# Minibinder mutations against the Citrobacter koseri CS1 type fimbrial major subunit

Target, the CS1 type fimbrial major subunit: MSIKKYTLTTAFLLFSASSFSADTVQFTVEASIPSSEFYVIPDGDWNISPVRMNYDPTSSSLKPRNVGLRAKNTNGGIGAYLELAPQLVQVAGEHTIPLEIRVAGKELPVGSGSAIEVLDATQAATEKEVSVQIKQSSSAMLNPGDYFGTVTIMFDAMQEA

Starting binder: SIKIFAFIYVRNLGNPEDPEAGPEDDEELIREKSREIRELLRSTKVEDSEEVQRRVAEIIRRP

Predicted complex (target, then binder):
């Protein structure tokens, strides 16, 4: 049996492996490592573990939740927006509870074309502890039951003005 | 862009006995729904936010 047949097989495997390995490694390293120039990192695990909101009978509404993140941009401010309208959906019914999301005390709009600056360039130049508030946006009466919802916050590096 | 996702929930709204108590047994269901919604939002370009919201609501309402 000729060893040359194994050589042929090895040859065409080589062309497959070599064509993209270097580009993949470079891209993966850049994508996997947060930029020292721009980053947003949640405090704790609120982006991993589900966040519970509790009812406050004295206000007949949900208690706000405050979570944190650390953020920096060396080359400008930081903008933010919501990808979807924030709401809680009743599991066993048709009701919803609208939510309001604030970052650094500013209510976030929905949609990429509506992004607002939450930290200006001076604030963002050094790492800042930033508050994220999740709260009920409406004072309407709440219907009983279980509710679930999602929040997706998009952050963008803004250019210096 | 940097995307930060959170799944928010309220258990037993309007239950006077213990509105803060959640059965530990339900934690896995909440995590399963959170994972499914996260995957939907990761794999879907949000061009029609109403359609994406309907798909999210379907996952939430699934028993």
């Amino acid at each position: 049996m000729s060893i040359k047949k194994y050589t042929l097989t090895t040859a065409f495997l080589l062309f497959s492996a070599s064509s993209f390995s270097a580009d993949t490694v470079q891209f993966t390293v850049e994508a996997s490592i947060p930029s020292s120039e721009f980053y947003v990192i949640p405090d704790g695990d609120w982006n991993i573990s589900p966040v519970r909101m509790n009812y406050d009978p004295t206000s007949s509404s949900l208690k706000p939740r405050n979570v944190g993140l650390r953020a920096k941009n060396t080359n400008g401010g930081i903008g933010a927006y919501l990808e979807l309208a924030p709401q809680l959906v009743q599991v066993a019914g048709e009701h919803t509870i609208p939510l309001e999301i604030r970052v650094a005390g500013k209510e976030l709009p929905v949609g990429s074309g509506s992004a607002i600056e939450v930290l200006d360039a001076t604030q963002a130049a050094t790492e800042k502890e930033v508050s994220v508030q999740i709260k009920q946006s409406s004072s309407a009466m709440l219907n009983p039951g279980d509710y679930f919802g999602t929040v997706t916050i998009m952050f963008d590096a803004m250019q210096e003005a | 862009s940097i995307k930060i996702f959170a799944f928010i929930y309220v258990r037993n709204l309007g239950n006077p006995e213990d509105p803060e108590a959640g059965p530990e047994d339900d934690e896995e269901l909440i995590r399963e729904k959170s994972r499914e919604i996260r995957e939907l939002l990761r794999s879907t370009k949000v061009e029609d936010s109403e359609e994406v919201q309907r798909r999210v609501a379907e996952i939430i309402r699934r028993p």

All structures here are predicted, and every binding outcome is inferred from them rather than measured.

## Step 1: F7I + I30A

For F7I + I30A, predicted binding falls below that of the starting design, which remains the current lead. Binder F7, in the loop between the strands, lies against target P50, F148 and G149, whereas I7 reaches only P50. In helix 1, A30 still meets target P50 and F148. Both side chains shrink, probably leaving this hydrophobic patch less well filled.

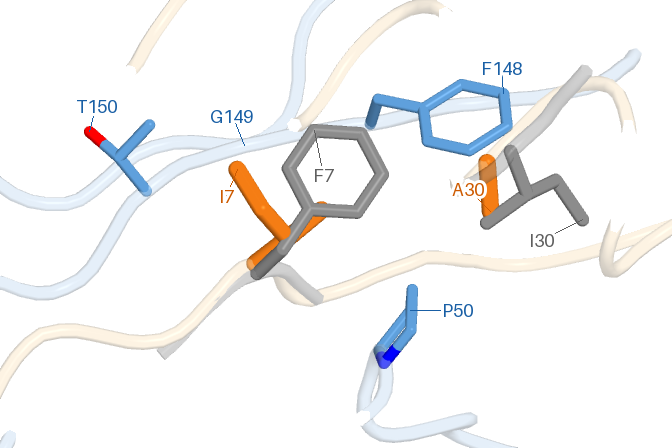
F7I + I30A near target P50, F148 and G149, with old side chains gray, new ones orange and target residues blue. Dashes in these pictures mark polar contacts in a single prediction; the text goes by what most predictions agree on, which may be fewer bonds.

## Step 2: F5H + A6M

The F5H + A6M binder is predicted to grip the target far less tightly and is dropped. In strand 1, H5 trades phenylalanine's contact with target T150 for hydrogen bonds to E30 and T152. M6 keeps target W46 and reaches I134. The larger methionine may crowd the strand, but its effect cannot be separated from that of H5.

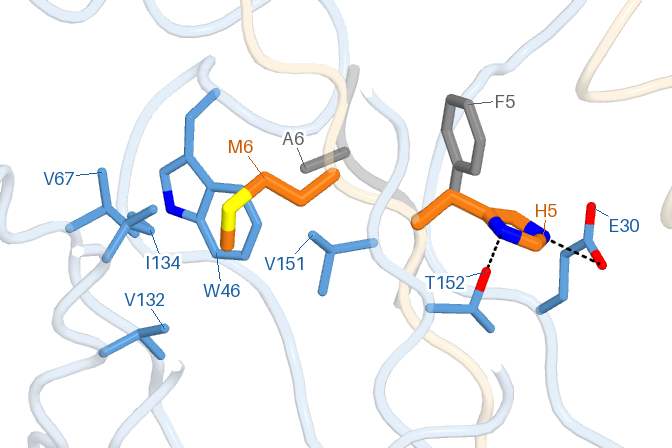
F5H + A6M with target E30, W46, I134 and T152.

## Step 3: I4V + A57R

The expected effect of I4V + A57R on affinity is detrimental, so the lead stands. V4 retains isoleucine's contacts with target P42, W46 and F155, while R57 in helix 2 settles against target V89. Valine may fill its hydrophobic site less completely, though the contacts offer no clear explanation.

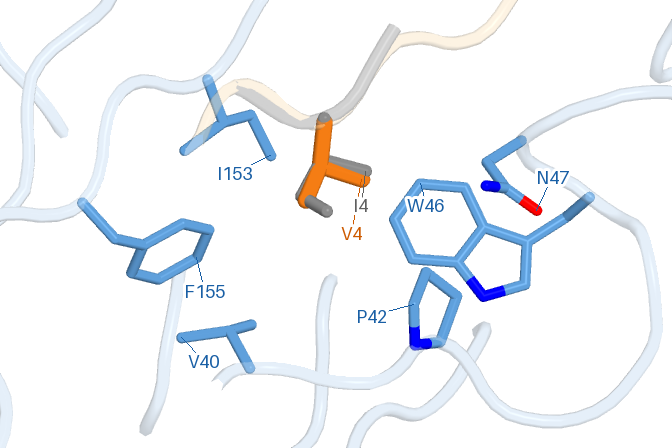
I4V beside target P42, W46 and F155.

## Step 4: F5L + Q53V

With F5L + Q53V, the predicted result is a large loss, and the pair is discarded. L5 touches target T150 as F5 does. In helix 2, Q53 rests on target L84 and hydrogen-bonds to the A85 backbone; the shorter, nonpolar valine does neither. Losing this anchor is a plausible cause, although Q53V is not tested alone.

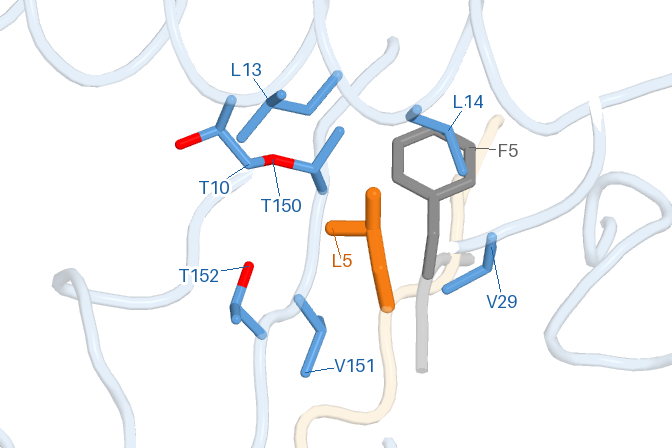
F5L near target T150, V151 and T152.

## Step 5: K3R

The K3R binder is modelled to hold the target more tightly and becomes the current lead. R3 in strand 1 preserves the salt bridge to target E83 and the contact with M154, but leaves T152. Binder I4 also gains target V40. Arginine's broad guanidinium group may engage the glutamate better than lysine's amine does.

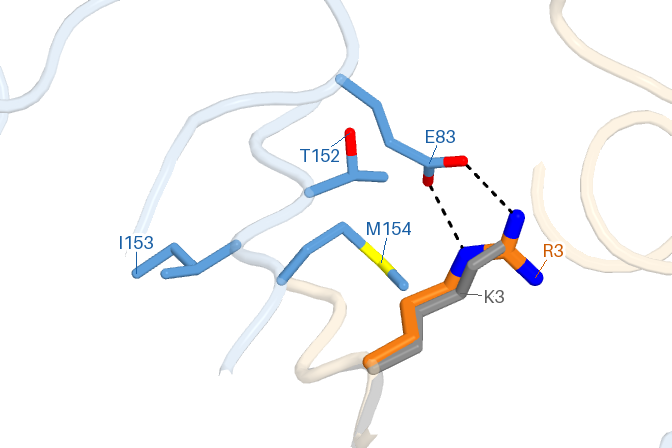
K3R with target E83, T152 and M154.

## Step 6: G14L

No effect on affinity is expected from G14L, and it is not adopted. Glycine in this binder loop has no lasting partner, while leucine reaches target Y55, L142 and P144. This extra hydrophobic contact brings no evident benefit.

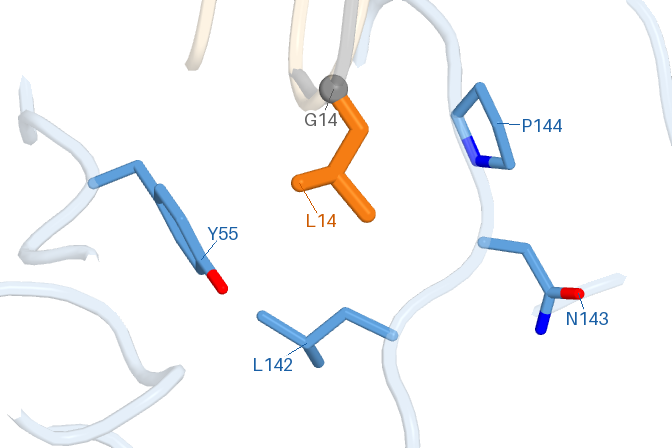
G14L near target Y55, L142 and P144.

## Step 7: R11N

Computed binding for R11N shows a loss against the current lead, which is retained. Binder R11, just past strand 2, lies along target R52, whereas asparagine only grazes R52, G145 and D146. Arginine's length probably matters, and perhaps its charge, since it forms a salt bridge with target D146 in the starting design.

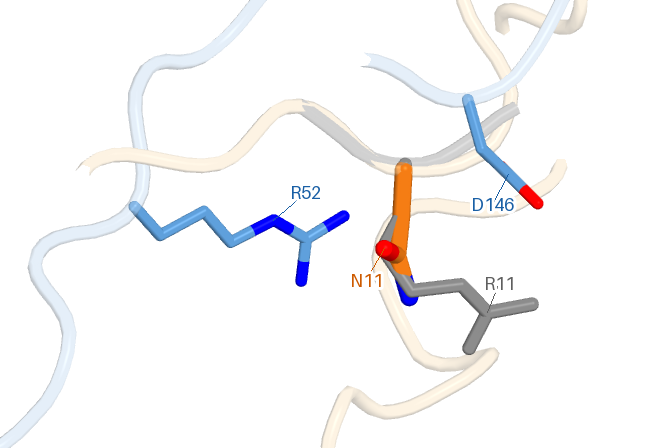
R11N with target R52 and D146.

## Step 8: F7R + R31L

The F7R + R31L form is predicted to bind much more weakly and is set aside. R7 still meets target P50 and F148 and adds hydrogen bonds to the N47 and I48 backbone. In helix 1, L31 loses arginine's contact with target P50. The new polar bonds seem a poor exchange for the aromatic ring and that helix contact.

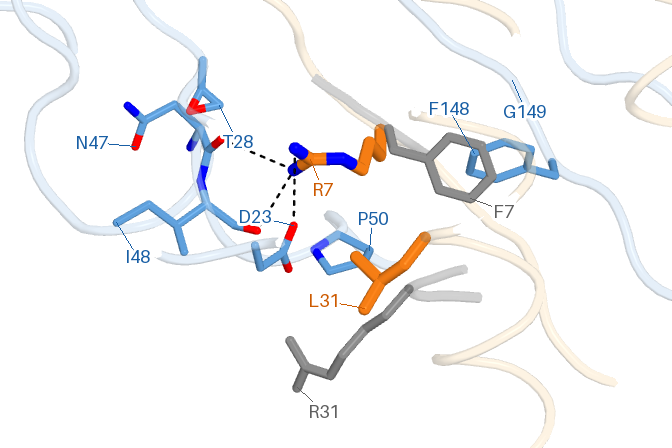
F7R + R31L near target N47, I48, P50 and F148.

## Step 9: F7N + R31A

F7N + R31A has a detrimental predicted effect on affinity and is not kept. N7 touches target F148 and hydrogen-bonds to T150, but neither it nor A31 holds target P50. Every replacement of F7 so far fares worse, suggesting an aromatic preference, though each comes with a helix 1 mutation.

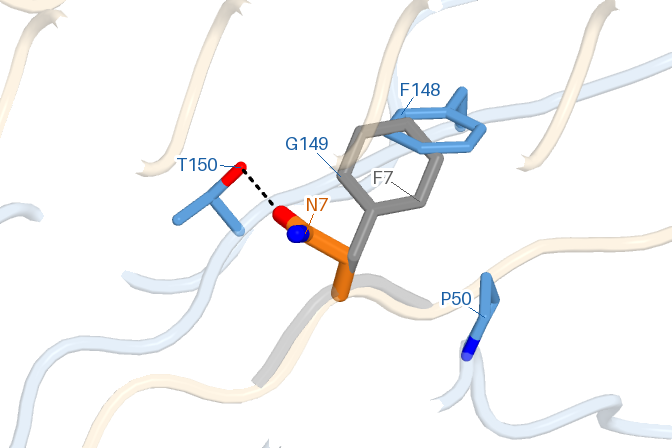
F7N with target P50, F148 and T150.

## Step 10: R61A

For R61A, the prediction is a large loss, leaving the lead unchanged. At the end of helix 2, R61 hydrogen-bonds to the backbone of target Q90 and G93 and leans on V91. Alanine makes only a backbone hydrogen bond with target A92. This single mutation suggests that the long, hydrogen-donating side chain fastens the helix to the target.

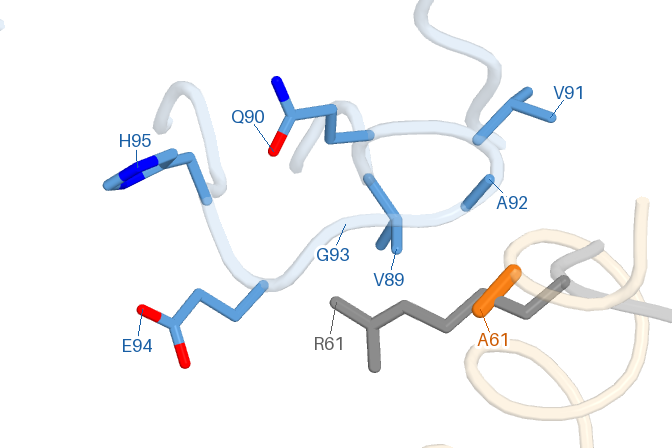
R61A beside target Q90, V91, A92 and G93.

## Step 11: I8P + D26M

The I8P + D26M binder is predicted to grip more tightly and becomes the current lead, retaining K3R. In strand 2, P8 keeps target M53, L88 and V151 and the backbone hydrogen bond with G149, while losing V51 and fitting against G149. M26 in helix 1 brushes target D146, where aspartate has no stable contact. Proline may stiffen the bound conformation, and removing an acid near target D146 may ease repulsion; either mutation could account for the gain.

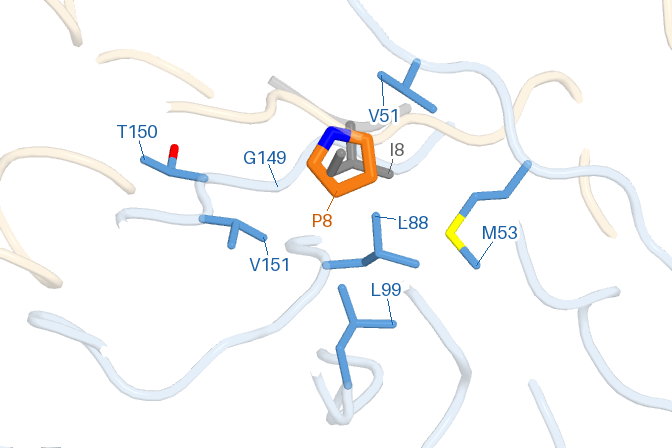
I8P among target M53, L88, G149 and V151.

## Step 12: P23A

P23A is expected to leave affinity about the same and is not carried forward. Proline in this binder loop has no persistent target contact, and alanine only skims target R52. The position appears peripheral.

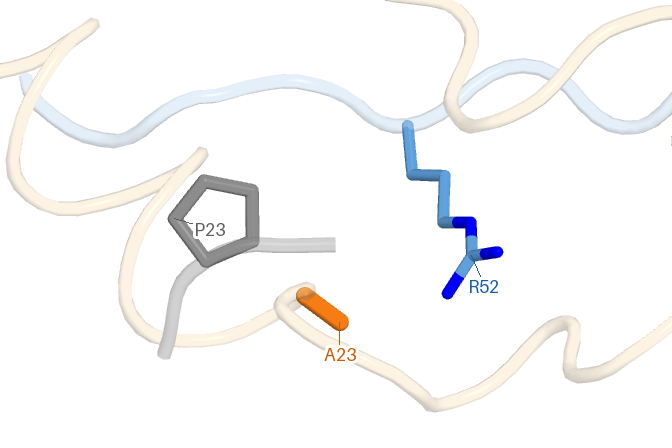
P23A near target R52, with the old binder laid onto the new pose.

## Step 13: S49P

Predicted binding for S49P is on a par with the current lead, which stays. In helix 2, serine and proline both lie just within reach of target E83 and L84, consistent with a minor role for this position.

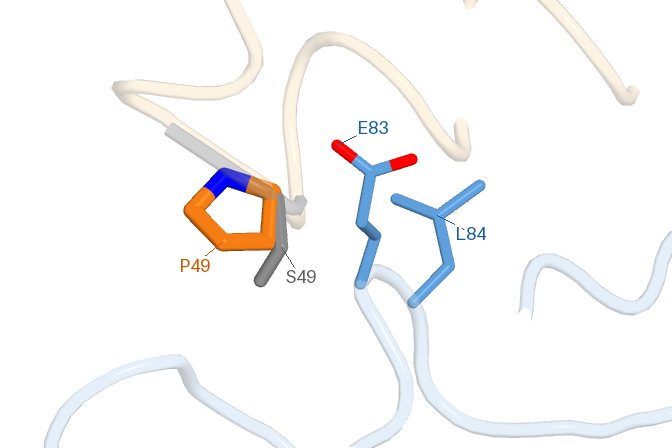
S49P beside target E83 and L84.

## Step 14: F5I + Y9R

The F5I + Y9R binder is modelled to hold about as tightly as the lead and does not replace it. I5 keeps the contact with target T152. In strand 2, R9 gives up tyrosine's packing against target P50, V51, R52 and F148, but preserves the backbone pairing with V51 and M53. Its new salt bridge to target D146 may offset the lost packing.

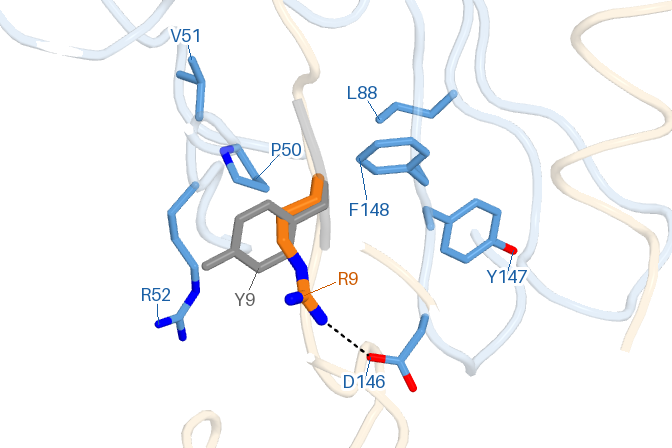
Y9R with target P50, R52, D146 and F148.

## Step 15: I30L + V52G

Little change in affinity is expected from I30L + V52G, and the lead is kept. L30 retains target F148 but loses P50, and G52 in helix 2 leaves target L84. Binder V46 now meets L84 and binder E47 reaches target G111 and S112, possibly compensating.

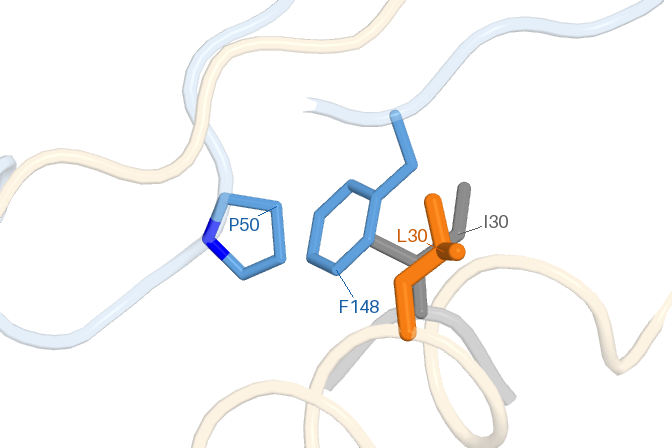
I30L near target P50 and F148.

## Step 16: V56S

For V56S, computed binding shows a large loss, and the mutation is rejected. V56 in helix 2 only grazes target T150, and serine has no steady partner, so direct contacts explain little. A polar residue here may unsettle the helix packing, consistent with binder R61 losing its hydrogen bond to target Q90.

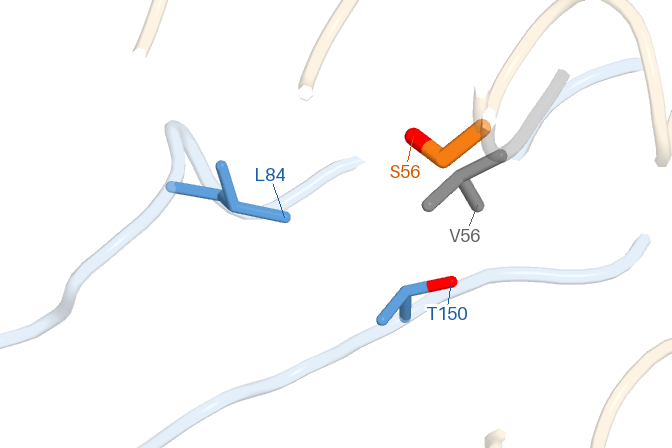
V56S near target L84 and T150.

## Final design

The best design is K3R + I8P + D26M, with a confidently predicted interface and better predicted binding than the start.

Final binder: SIRIFAFPYVRNLGNPEDPEAGPEDMEELIREKSREIRELLRSTKVEDSEEVQRRVAEIIRRP

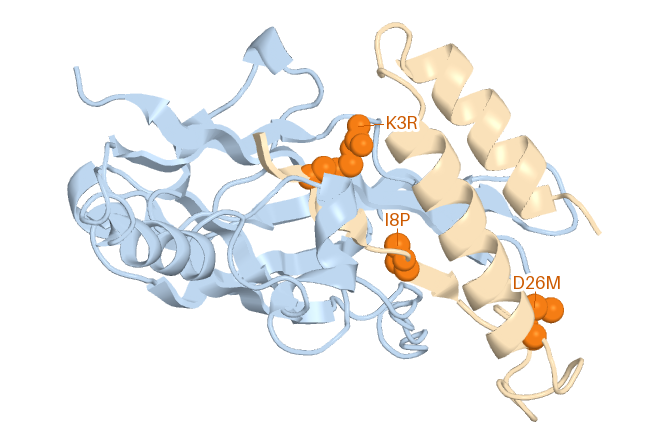
The final complex, with the target pale blue, the binder pale orange and side chains that differ from the start as orange spheres.

## What the predictions favor

The predictions favor an extended binder segment whose backbone pairs with the target's Y147 to F155 strand and with target V51 and M53. Along it, binder I2, I4, A6, P8, V10 and L13 supply hydrophobic contacts. Arginine is preferred over lysine at binder position 3, opposite target E83, and over asparagine at 11, near target R52 and D146. Proline at 8 is favored together with methionine at 26.

The target's P50 and F148 patch appears to suit an aromatic residue at binder position 7, supported by a bulky aliphatic residue at 30 and arginine at 31. Helix 2 does best with R61 bonding to the target backbone, a nonpolar V56 and, less certainly, Q53. Binder positions 14, 23 and 49 tolerate the changes tried, as do 9 and 52 in combination with other mutations.

The clearest mutations to avoid are R61A, V56S and R11N. Replacing F7, shrinking I4, enlarging A6 and removing Q53 are also disfavored, though only on evidence from paired mutations. Added contacts alone do not ensure better predicted binding.